# Designing a minibinder against a CBS domain-containing protein

A tyrosine on one of the target's helices marks the site, with lysine and arginine side chains nearby and a stretch of strand and loop alongside. The target is a CBS domain-containing protein, and the binder is a helical minibinder of 81 residues. Every structure and binding effect described here is computed, and none is measured.

Target sequence: MPNVNVREMKAADLMRKGVETIASGATAADALRKMRQAKVSSLIVDRRNKDDAYGLLTKADIVTKVIEAGPKRRNLSGTKVFQIMSKPLITVPPGLAAKYCIRVMKKAGVSRVPVFDGKQIVGILSVSDIFNRS

Starting binder sequence: MKEYYDADKVIEELKEFLEKNPDKFNRQQKQSLIRVLKIAQSNKTEDGKKYVDGDDLKDILDQILKSSEELRKYMFKKLFK

Modelled complex:
Amino acid sequence: MPNVNVREMKAADLMRKGVETIASGATAADALRKMRQAKVSSLIVDRRNKDDAYGLLTKADIVTKVIEAGPKRRNLSGTKVFQIMSKPLITVPPGLAAKYCIRVMKKAGVSRVPVFDGKQIVGILSVSDIFNRS
Amino acid sequence: MKEYYDADKVIEELKEFLEKNPDKFNRQQKQSLIRVLKIAQSNKTEDGKKYVDGDDLKDILDQILKSSEELRKYMFKKLFK
């Protein structure tokens, strides 16, 4: 392959296609189970309706907000995803160049961003995906 | 020769269009457009005002507004006379 300028490659070209989702009313235990079964470290939290925004739940969220908090304050089966998720979800469009996606991730303090085509989330772009192509 | 644009005006023009066209964009689209534009543009500050690099701005607007030619034309007309 000729030299590829990864900075100008688009989010859609670099992303991992497909996403794993979870309902906002599911439990943290459900979320962990799904993460293990699907071999992912994050889940997209579905919108309740079209007037709502997507959320993001990571293993780190569960560790810091449920496990670290201790069973007297929270437990996995008694904690709902909406109580610990990040919302609204920052996303990038499929046509945004990697250089801007990196800028977005850096300034937002995140290592990955979902790719949203205006109708649905079609993939997740990570710093690792961009790095592995550079 | 780099041109610089008022970063707040850029965001205000986008917000104005989105508010006047509430049925054309869902909540996730509106929040993503505003936040991506706000974060991705390169800024400098002079005399307490924020400015964005015009080359970056045009490039970002082309890429984030590709699916809405009407909004793209509006933003380019308002910002780049």

In the starting model, the binder's second helix runs from the target's acidic loop at D51 and D52, past T91, to K107. Its third helix rests against the target's Y100. All mutations are made in the binder, each trial starting from the best design so far.

## 1. Positions 28, 29 and 63

The binder carrying Q to R at position 28, Q to N at position 29 and Q to W at position 63 is predicted to bind far less well than the starting design. It has no reliable pose. Originally, binder Q28 hydrogen-bonds to the target's backbone at Y54 and L89, Q29 lies against target F116 and G118, and Q63 bonds to the backbone of target A97. Such bonds depend on side-chain length and geometry, but no single mutation can be blamed. All three are discarded.

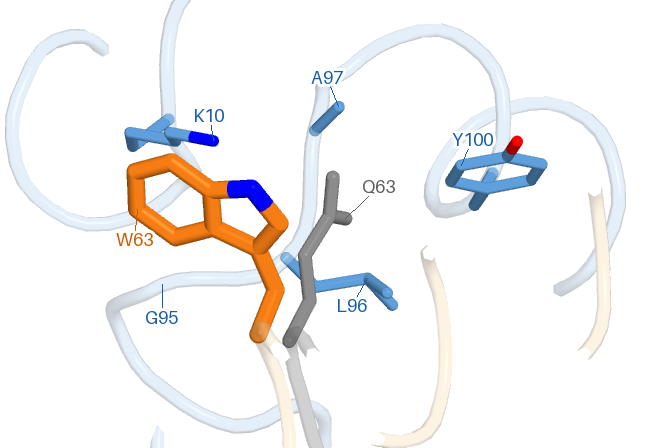
Q to W at position 63, overlaid on the earlier pose near target L96, A97 and Y100, with the old side chain gray, the new one orange and target residues blue. Here and below, any dashes link polar atoms that lie close in one sampled model; a bond that most other predictions lack is treated as absent in the text.

## 2. Positions 27, 36 and 56

The binder is altered by R to N at position 27, V to L at position 36 and D to S at position 56, and its predicted grip loosens. Salt bridges to the target's D52 and R103 give way to hydrogen bonds with its D51 backbone and K107. The pose shifts, and binder L36 meets target I90 and V104 instead of V92. Either the lost charge pairs or the shift could be responsible, and the starting design stays.

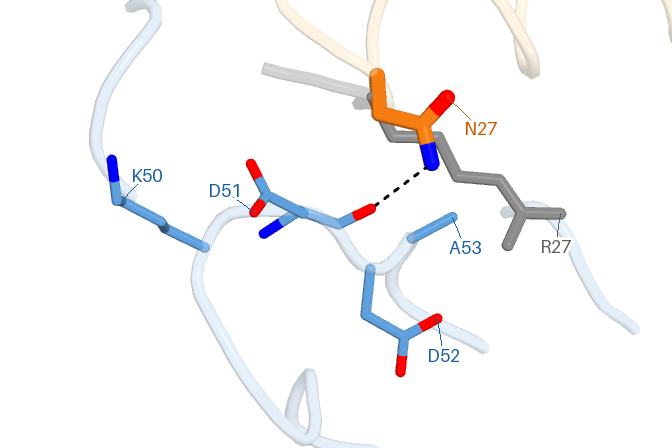
R to N at position 27, beside target D51 and D52.

## 3. Position 32

S to L at position 32 brings a large regression in predicted binding, and the model cannot place the binder with confidence. The serine, on the second helix, hydrogen-bonds to the target's T91. A leucine side chain cannot, which suggests that this spot needs a polar partner. The serine is retained.

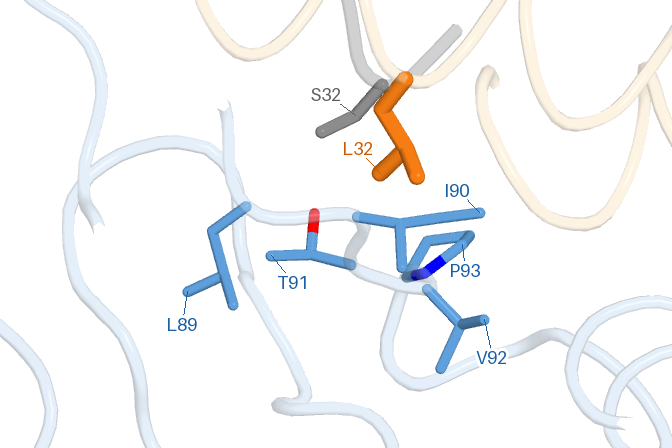
S to L at position 32, overlaid on the earlier pose near target T91, V92 and P93.

## 4. Positions 39, 41 and 59

For I to L at position 39, Q to E at position 41 and D to S at position 59, the predicted outcome is a loss of affinity. Binder L39 keeps the target's K107 but loses V104, while E41 preserves the backbone bond to K107. Binder S59 still touches target Y100, but gives up the aspartate's hydrogen bond to it and the salt bridge to target K99. That is a plausible cause, though it is not isolated. The set is dropped.

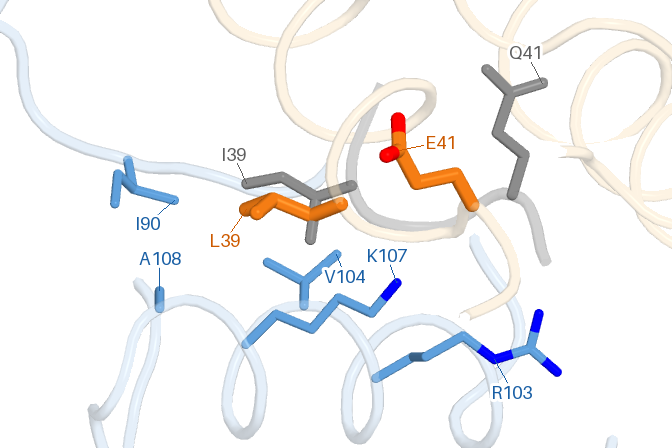
I to L at position 39 and Q to E at position 41, near target V104 and K107.

## 5. Position 39

With I to K at position 39, the binder is expected to fall far behind the best design so far. No dependable pose emerges. The isoleucine lies against the target's V104 and K107, so lysine probably suffers from bringing a charge onto a nonpolar contact with positive neighbours. It is not kept.

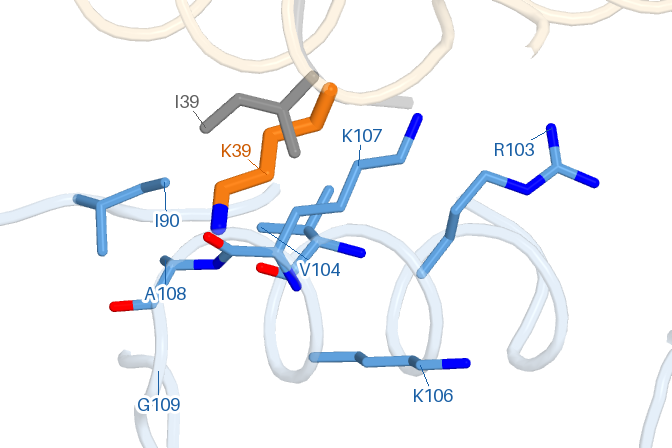
I to K at position 39, overlaid on the earlier pose near target R103, V104 and K107.

## 6. Position 27

Changing R to P at position 27 greatly loosens the modelled grip, leaving the binder's placement uncertain. The arginine, at the start of the second helix, touches the target's D51 and forms a salt bridge with D52. Proline removes that charge, but it also constrains the backbone and lacks an amide hydrogen, which may matter more. The mutation is discarded.

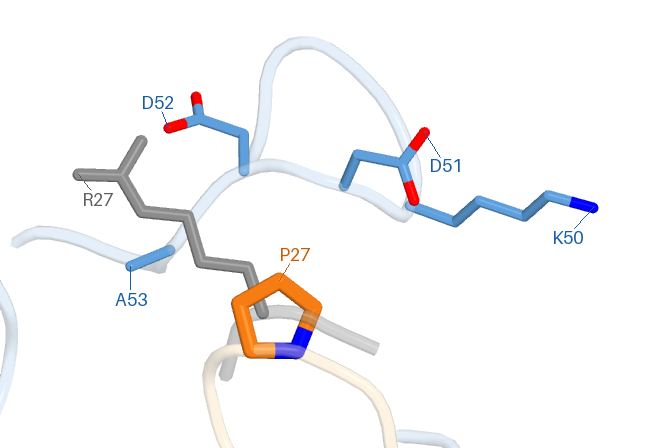
R to P at position 27, beside target D51 and D52.

## 7. Position 32

S to E at position 32 brings a large improvement in predicted binding. Glutamate keeps the hydrogen bond to the target's T91, adds one to the V92 backbone, and lies along T91, V92 and P93. Its length apparently lets it cover this surface while its carboxylate satisfies polar groups. Binder Q28 also gains a bond to target T91. This variant becomes the best design so far.

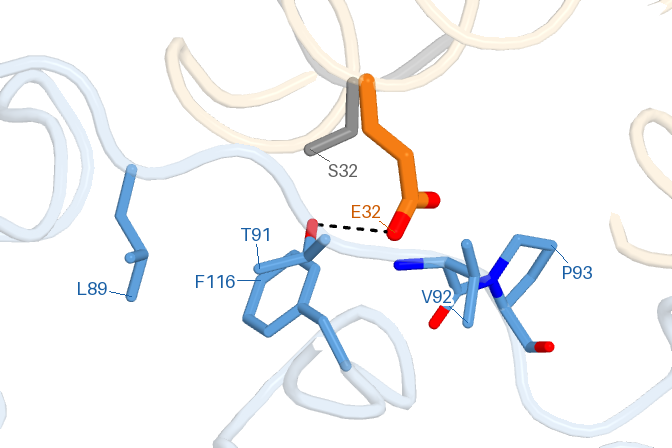
S to E at position 32, against target T91, V92 and P93.

## 8. Positions 27, 56 and 60

For R to L at position 27, D to E at position 56 and I to L at position 60, the prediction is a gain of affinity. Binder L27 gives up the salt bridge to the target's D52, but keeps a backbone bond to K50 and removes a positive charge from near K87. Binder E56 preserves the salt bridge to target R103 and now rests on Y100 instead of hydrogen-bonding to it. Binder L60 touches that tyrosine as the isoleucine did. The credit cannot be divided, but the D52 bridge appears dispensable. All three are carried forward.

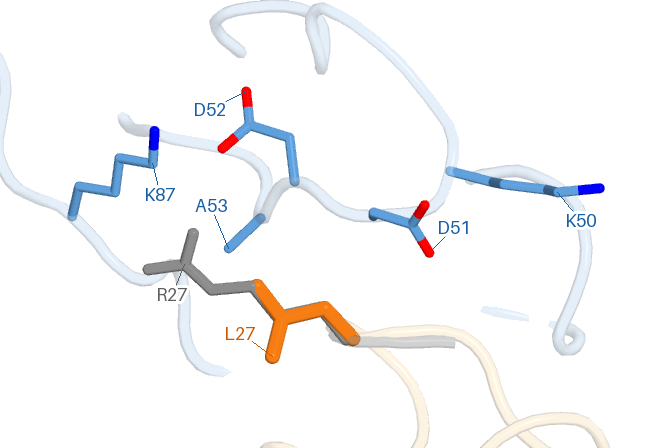
R to L at position 27, near target K50, D51, D52 and K87.

## 9. Positions 32, 36 and 63

The binder carrying E to I at position 32, V to K at position 36 and Q to N at position 63 is predicted to fare far worse than the best design so far. No convincing pose is found. Isoleucine cannot make the glutamate's hydrogen bonds, lysine puts a charge where valine meets the target's V92, and asparagine may be too short to reach its A97 backbone. Any of these could contribute, and none is kept.

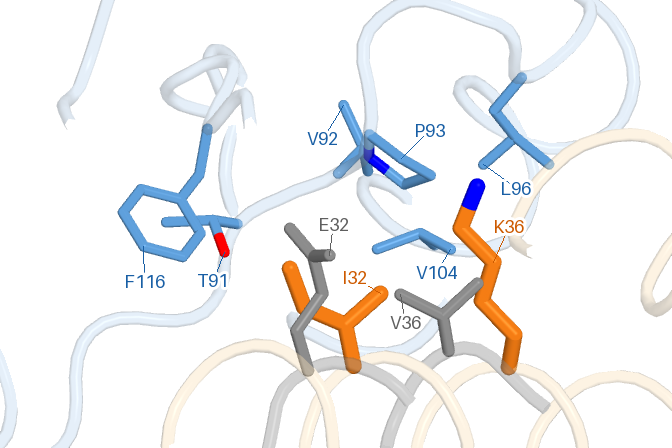
E to I at position 32 and V to K at position 36, overlaid on the earlier pose near target T91, V92 and P93.

## 10. Positions 31, 39 and 42

The binder is altered by Q to A at position 31, I to L at position 39 and S to Q at position 42, and its predicted grip tightens. Binder A31 still touches the target's P88, and L39 now holds both V104 and K107, although its backbone bond to K107 is lost. In the following loop, serine only grazes target R103, whereas glutamine lies against it and forms a hydrogen bond. That added reach may explain the gain, but it is not tested alone. All three are adopted.

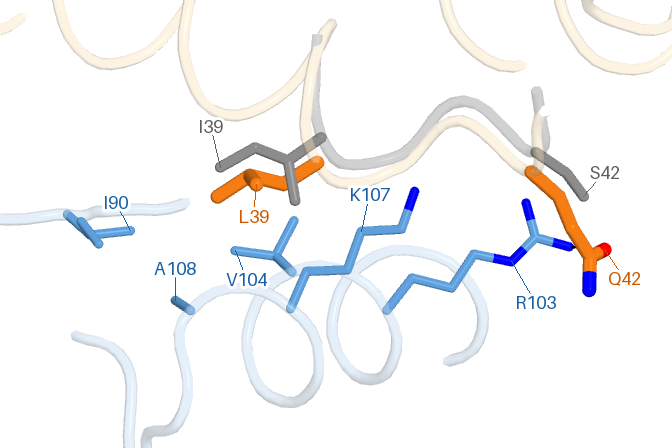
I to L at position 39 and S to Q at position 42, near target R103, V104 and K107.

## 11. Positions 26, 32 and 43

N to T at position 26, E to N at position 32 and N to T at position 43 together bring a regression in predicted binding. Binder T26 loses the hydrogen bond to the target's G118 backbone. Binder N32 still bonds to target T91 but no longer reaches V92 or P93, and position 43 makes no lasting contact in either form. The shorter reach at position 32 is a likely contributor. The set is dropped.

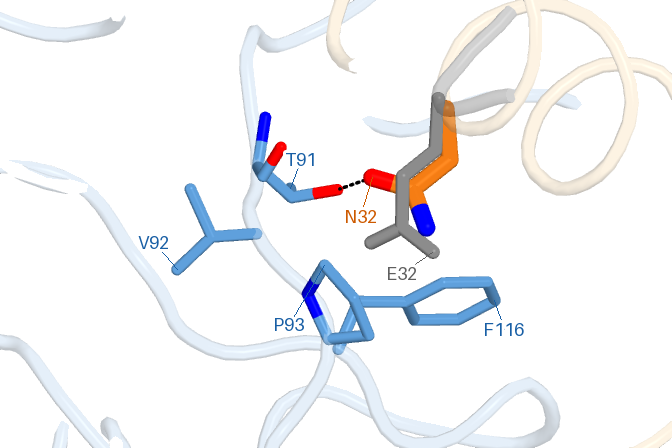
E to N at position 32, beside target T91, V92 and P93.

## 12. Position 55

For D to K at position 55, the prediction is essentially no change in affinity. Neither side chain on this part of the third helix makes a persistent contact with the target, which probably explains why reversing the charge matters so little. The aspartate stays.

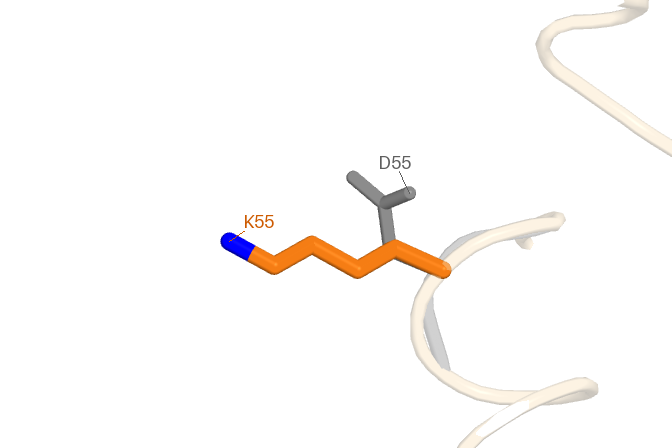
D to K at position 55, with no target residue close enough to be drawn.

## 13. Position 32

With E to W at position 32, the binder is expected to bind far less well than the best design so far. Tryptophan covers the target's T91, V92 and P93 and extends to F116 and G118, but both of the glutamate's hydrogen bonds disappear. So do the bonds from binder N26 to target G118 and from binder Q28 to target T91. Extra surface apparently cannot replace this polar network, and the glutamate is retained.

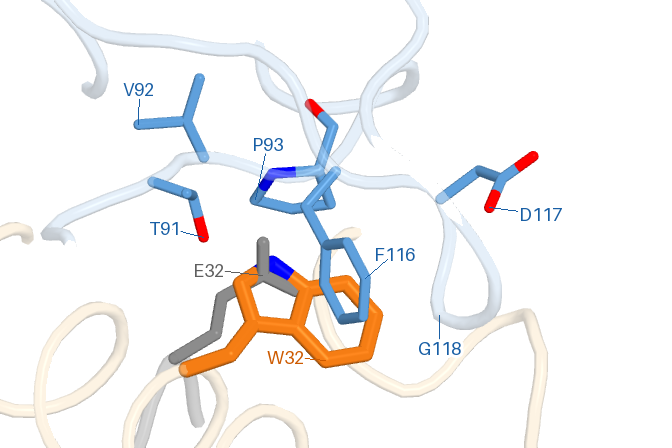
E to W at position 32, near target T91, V92, P93, F116 and G118.

## 14. Positions 26, 38 and 39

Changing N to L at position 26, K to W at position 38 and L to E at position 39 greatly loosens the modelled grip. Binder L26 touches the target's K50 but loses the bond to G118, and neighbouring L27 loses its backbone bond to target D51. Position 38 merely brushes target K107 before and after. Binder E39 keeps leucine's contacts but sets a charge against nonpolar target V104. Positions 26 and 39 are the likelier causes, and all three mutations are discarded.

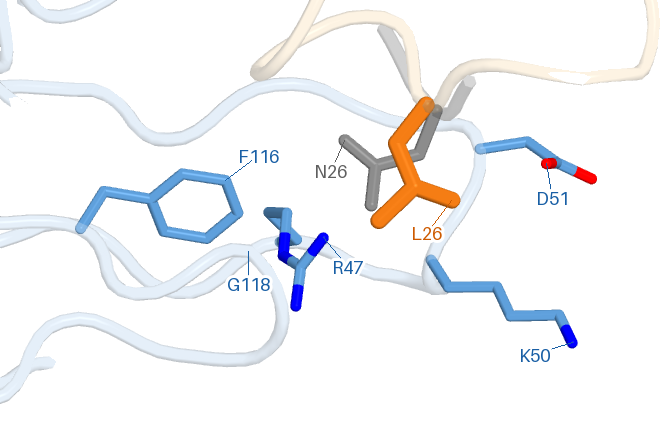
N to L at position 26, near target K50, D51 and G118.

## 15. Positions 22, 36 and 43

P to S at position 22, V to T at position 36 and N to T at position 43 leave predicted binding about level with the best design so far. Positions 22 and 43 lie in binder loops with no stable target contact. Threonine at position 36, similar to valine in size and branching, touches the target's L96 instead of V92, seemingly an even exchange. None is carried forward.

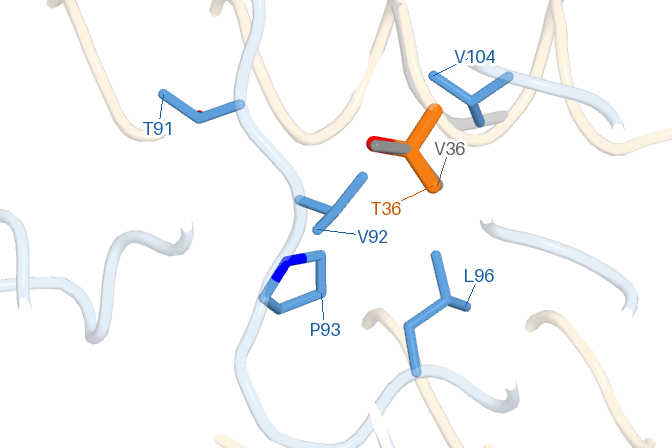
V to T at position 36, near target V92 and L96.

## 16. Position 56

For E to I at position 56, the predicted outcome is a large loss of affinity. Isoleucine touches the target's L96 and Y100 but cannot form the salt bridge to R103. Binder V36, A40 and Q41 also lose contacts. The charge pair probably helps to position this side of the interface, consistent with the predicted decline when serine occupies this position in trial 2. The glutamate stays.

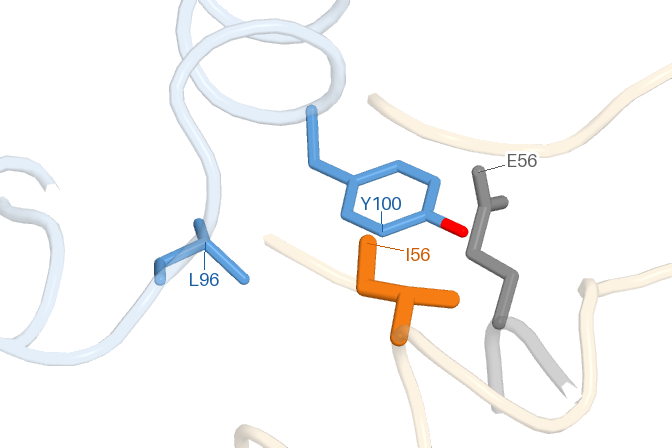
E to I at position 56, with the old binder overlaid on the new pose near target L96 and Y100.

## 17. Positions 38, 39 and 42

The binder carrying K to R at position 38, L to M at position 39 and Q to D at position 42 is predicted to roughly match the best design so far. Position 38 remains marginal. Binder M39 keeps the target's V104 and K107, adds A108 and restores the backbone bond to K107, while the shorter D42 loses the hydrogen bond to target R103. These effects may cancel, and the set is not adopted.

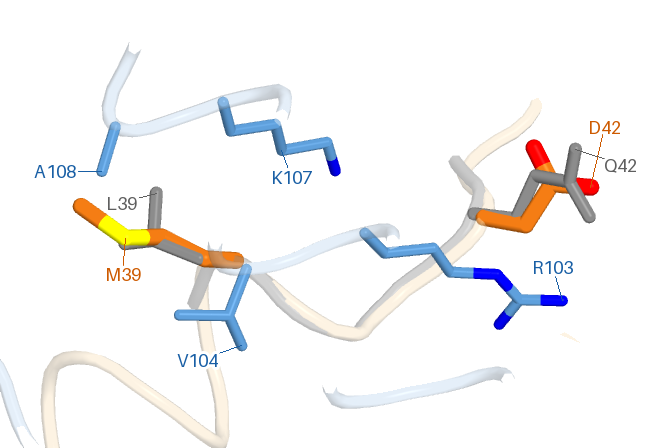
L to M at position 39 and Q to D at position 42, near target R103, V104, K107 and A108.

## The resulting design

The best design overall comes from trial 10 and combines the mutations of trials 7, 8 and 10. It is predicted to bind far better than the starting design, with a confidently modelled interface.

Final binder sequence: MKEYYDADKVIEELKEFLEKNPDKFNLQQKAELIRVLKLAQQNKTEDGKKYVDGDELKDLLDQILKSSEELRKYMFKKLFK

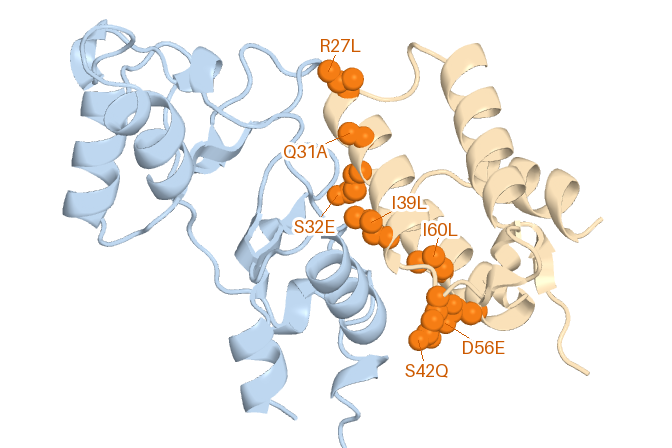
The whole final complex, with the target pale blue, the binder pale orange and the side chains that differ from the start shown as orange spheres.

## What the target asks of a binder

The predictions most clearly favor glutamate at binder position 32, long enough to lie along the target's T91 to P93 while hydrogen-bonding there. Leucine and tryptophan are strongly disfavored. They also favor an acid at binder position 56 to pair with target R103, and an uncharged, nonpolar side chain at position 39, such as leucine or methionine, against target V104 and K107.

With less certainty, because these positions change only in combination, the predictions favor keeping binder N26, Q28 and Q63 for their bonds to the target's backbone, and D59 for target K99 and Y100. A small side chain suits binder position 36, leucine at 60 rests on the tyrosine, and glutamine at 42 reaches target R103. Binder position 27 accepts leucine but not proline, while positions 22, 43 and 55 appear tolerant. Above all, the predictions warn against placing lysine at position 39 and against trading a hydrogen bond at position 32, or the salt bridge at 56, for more nonpolar surface.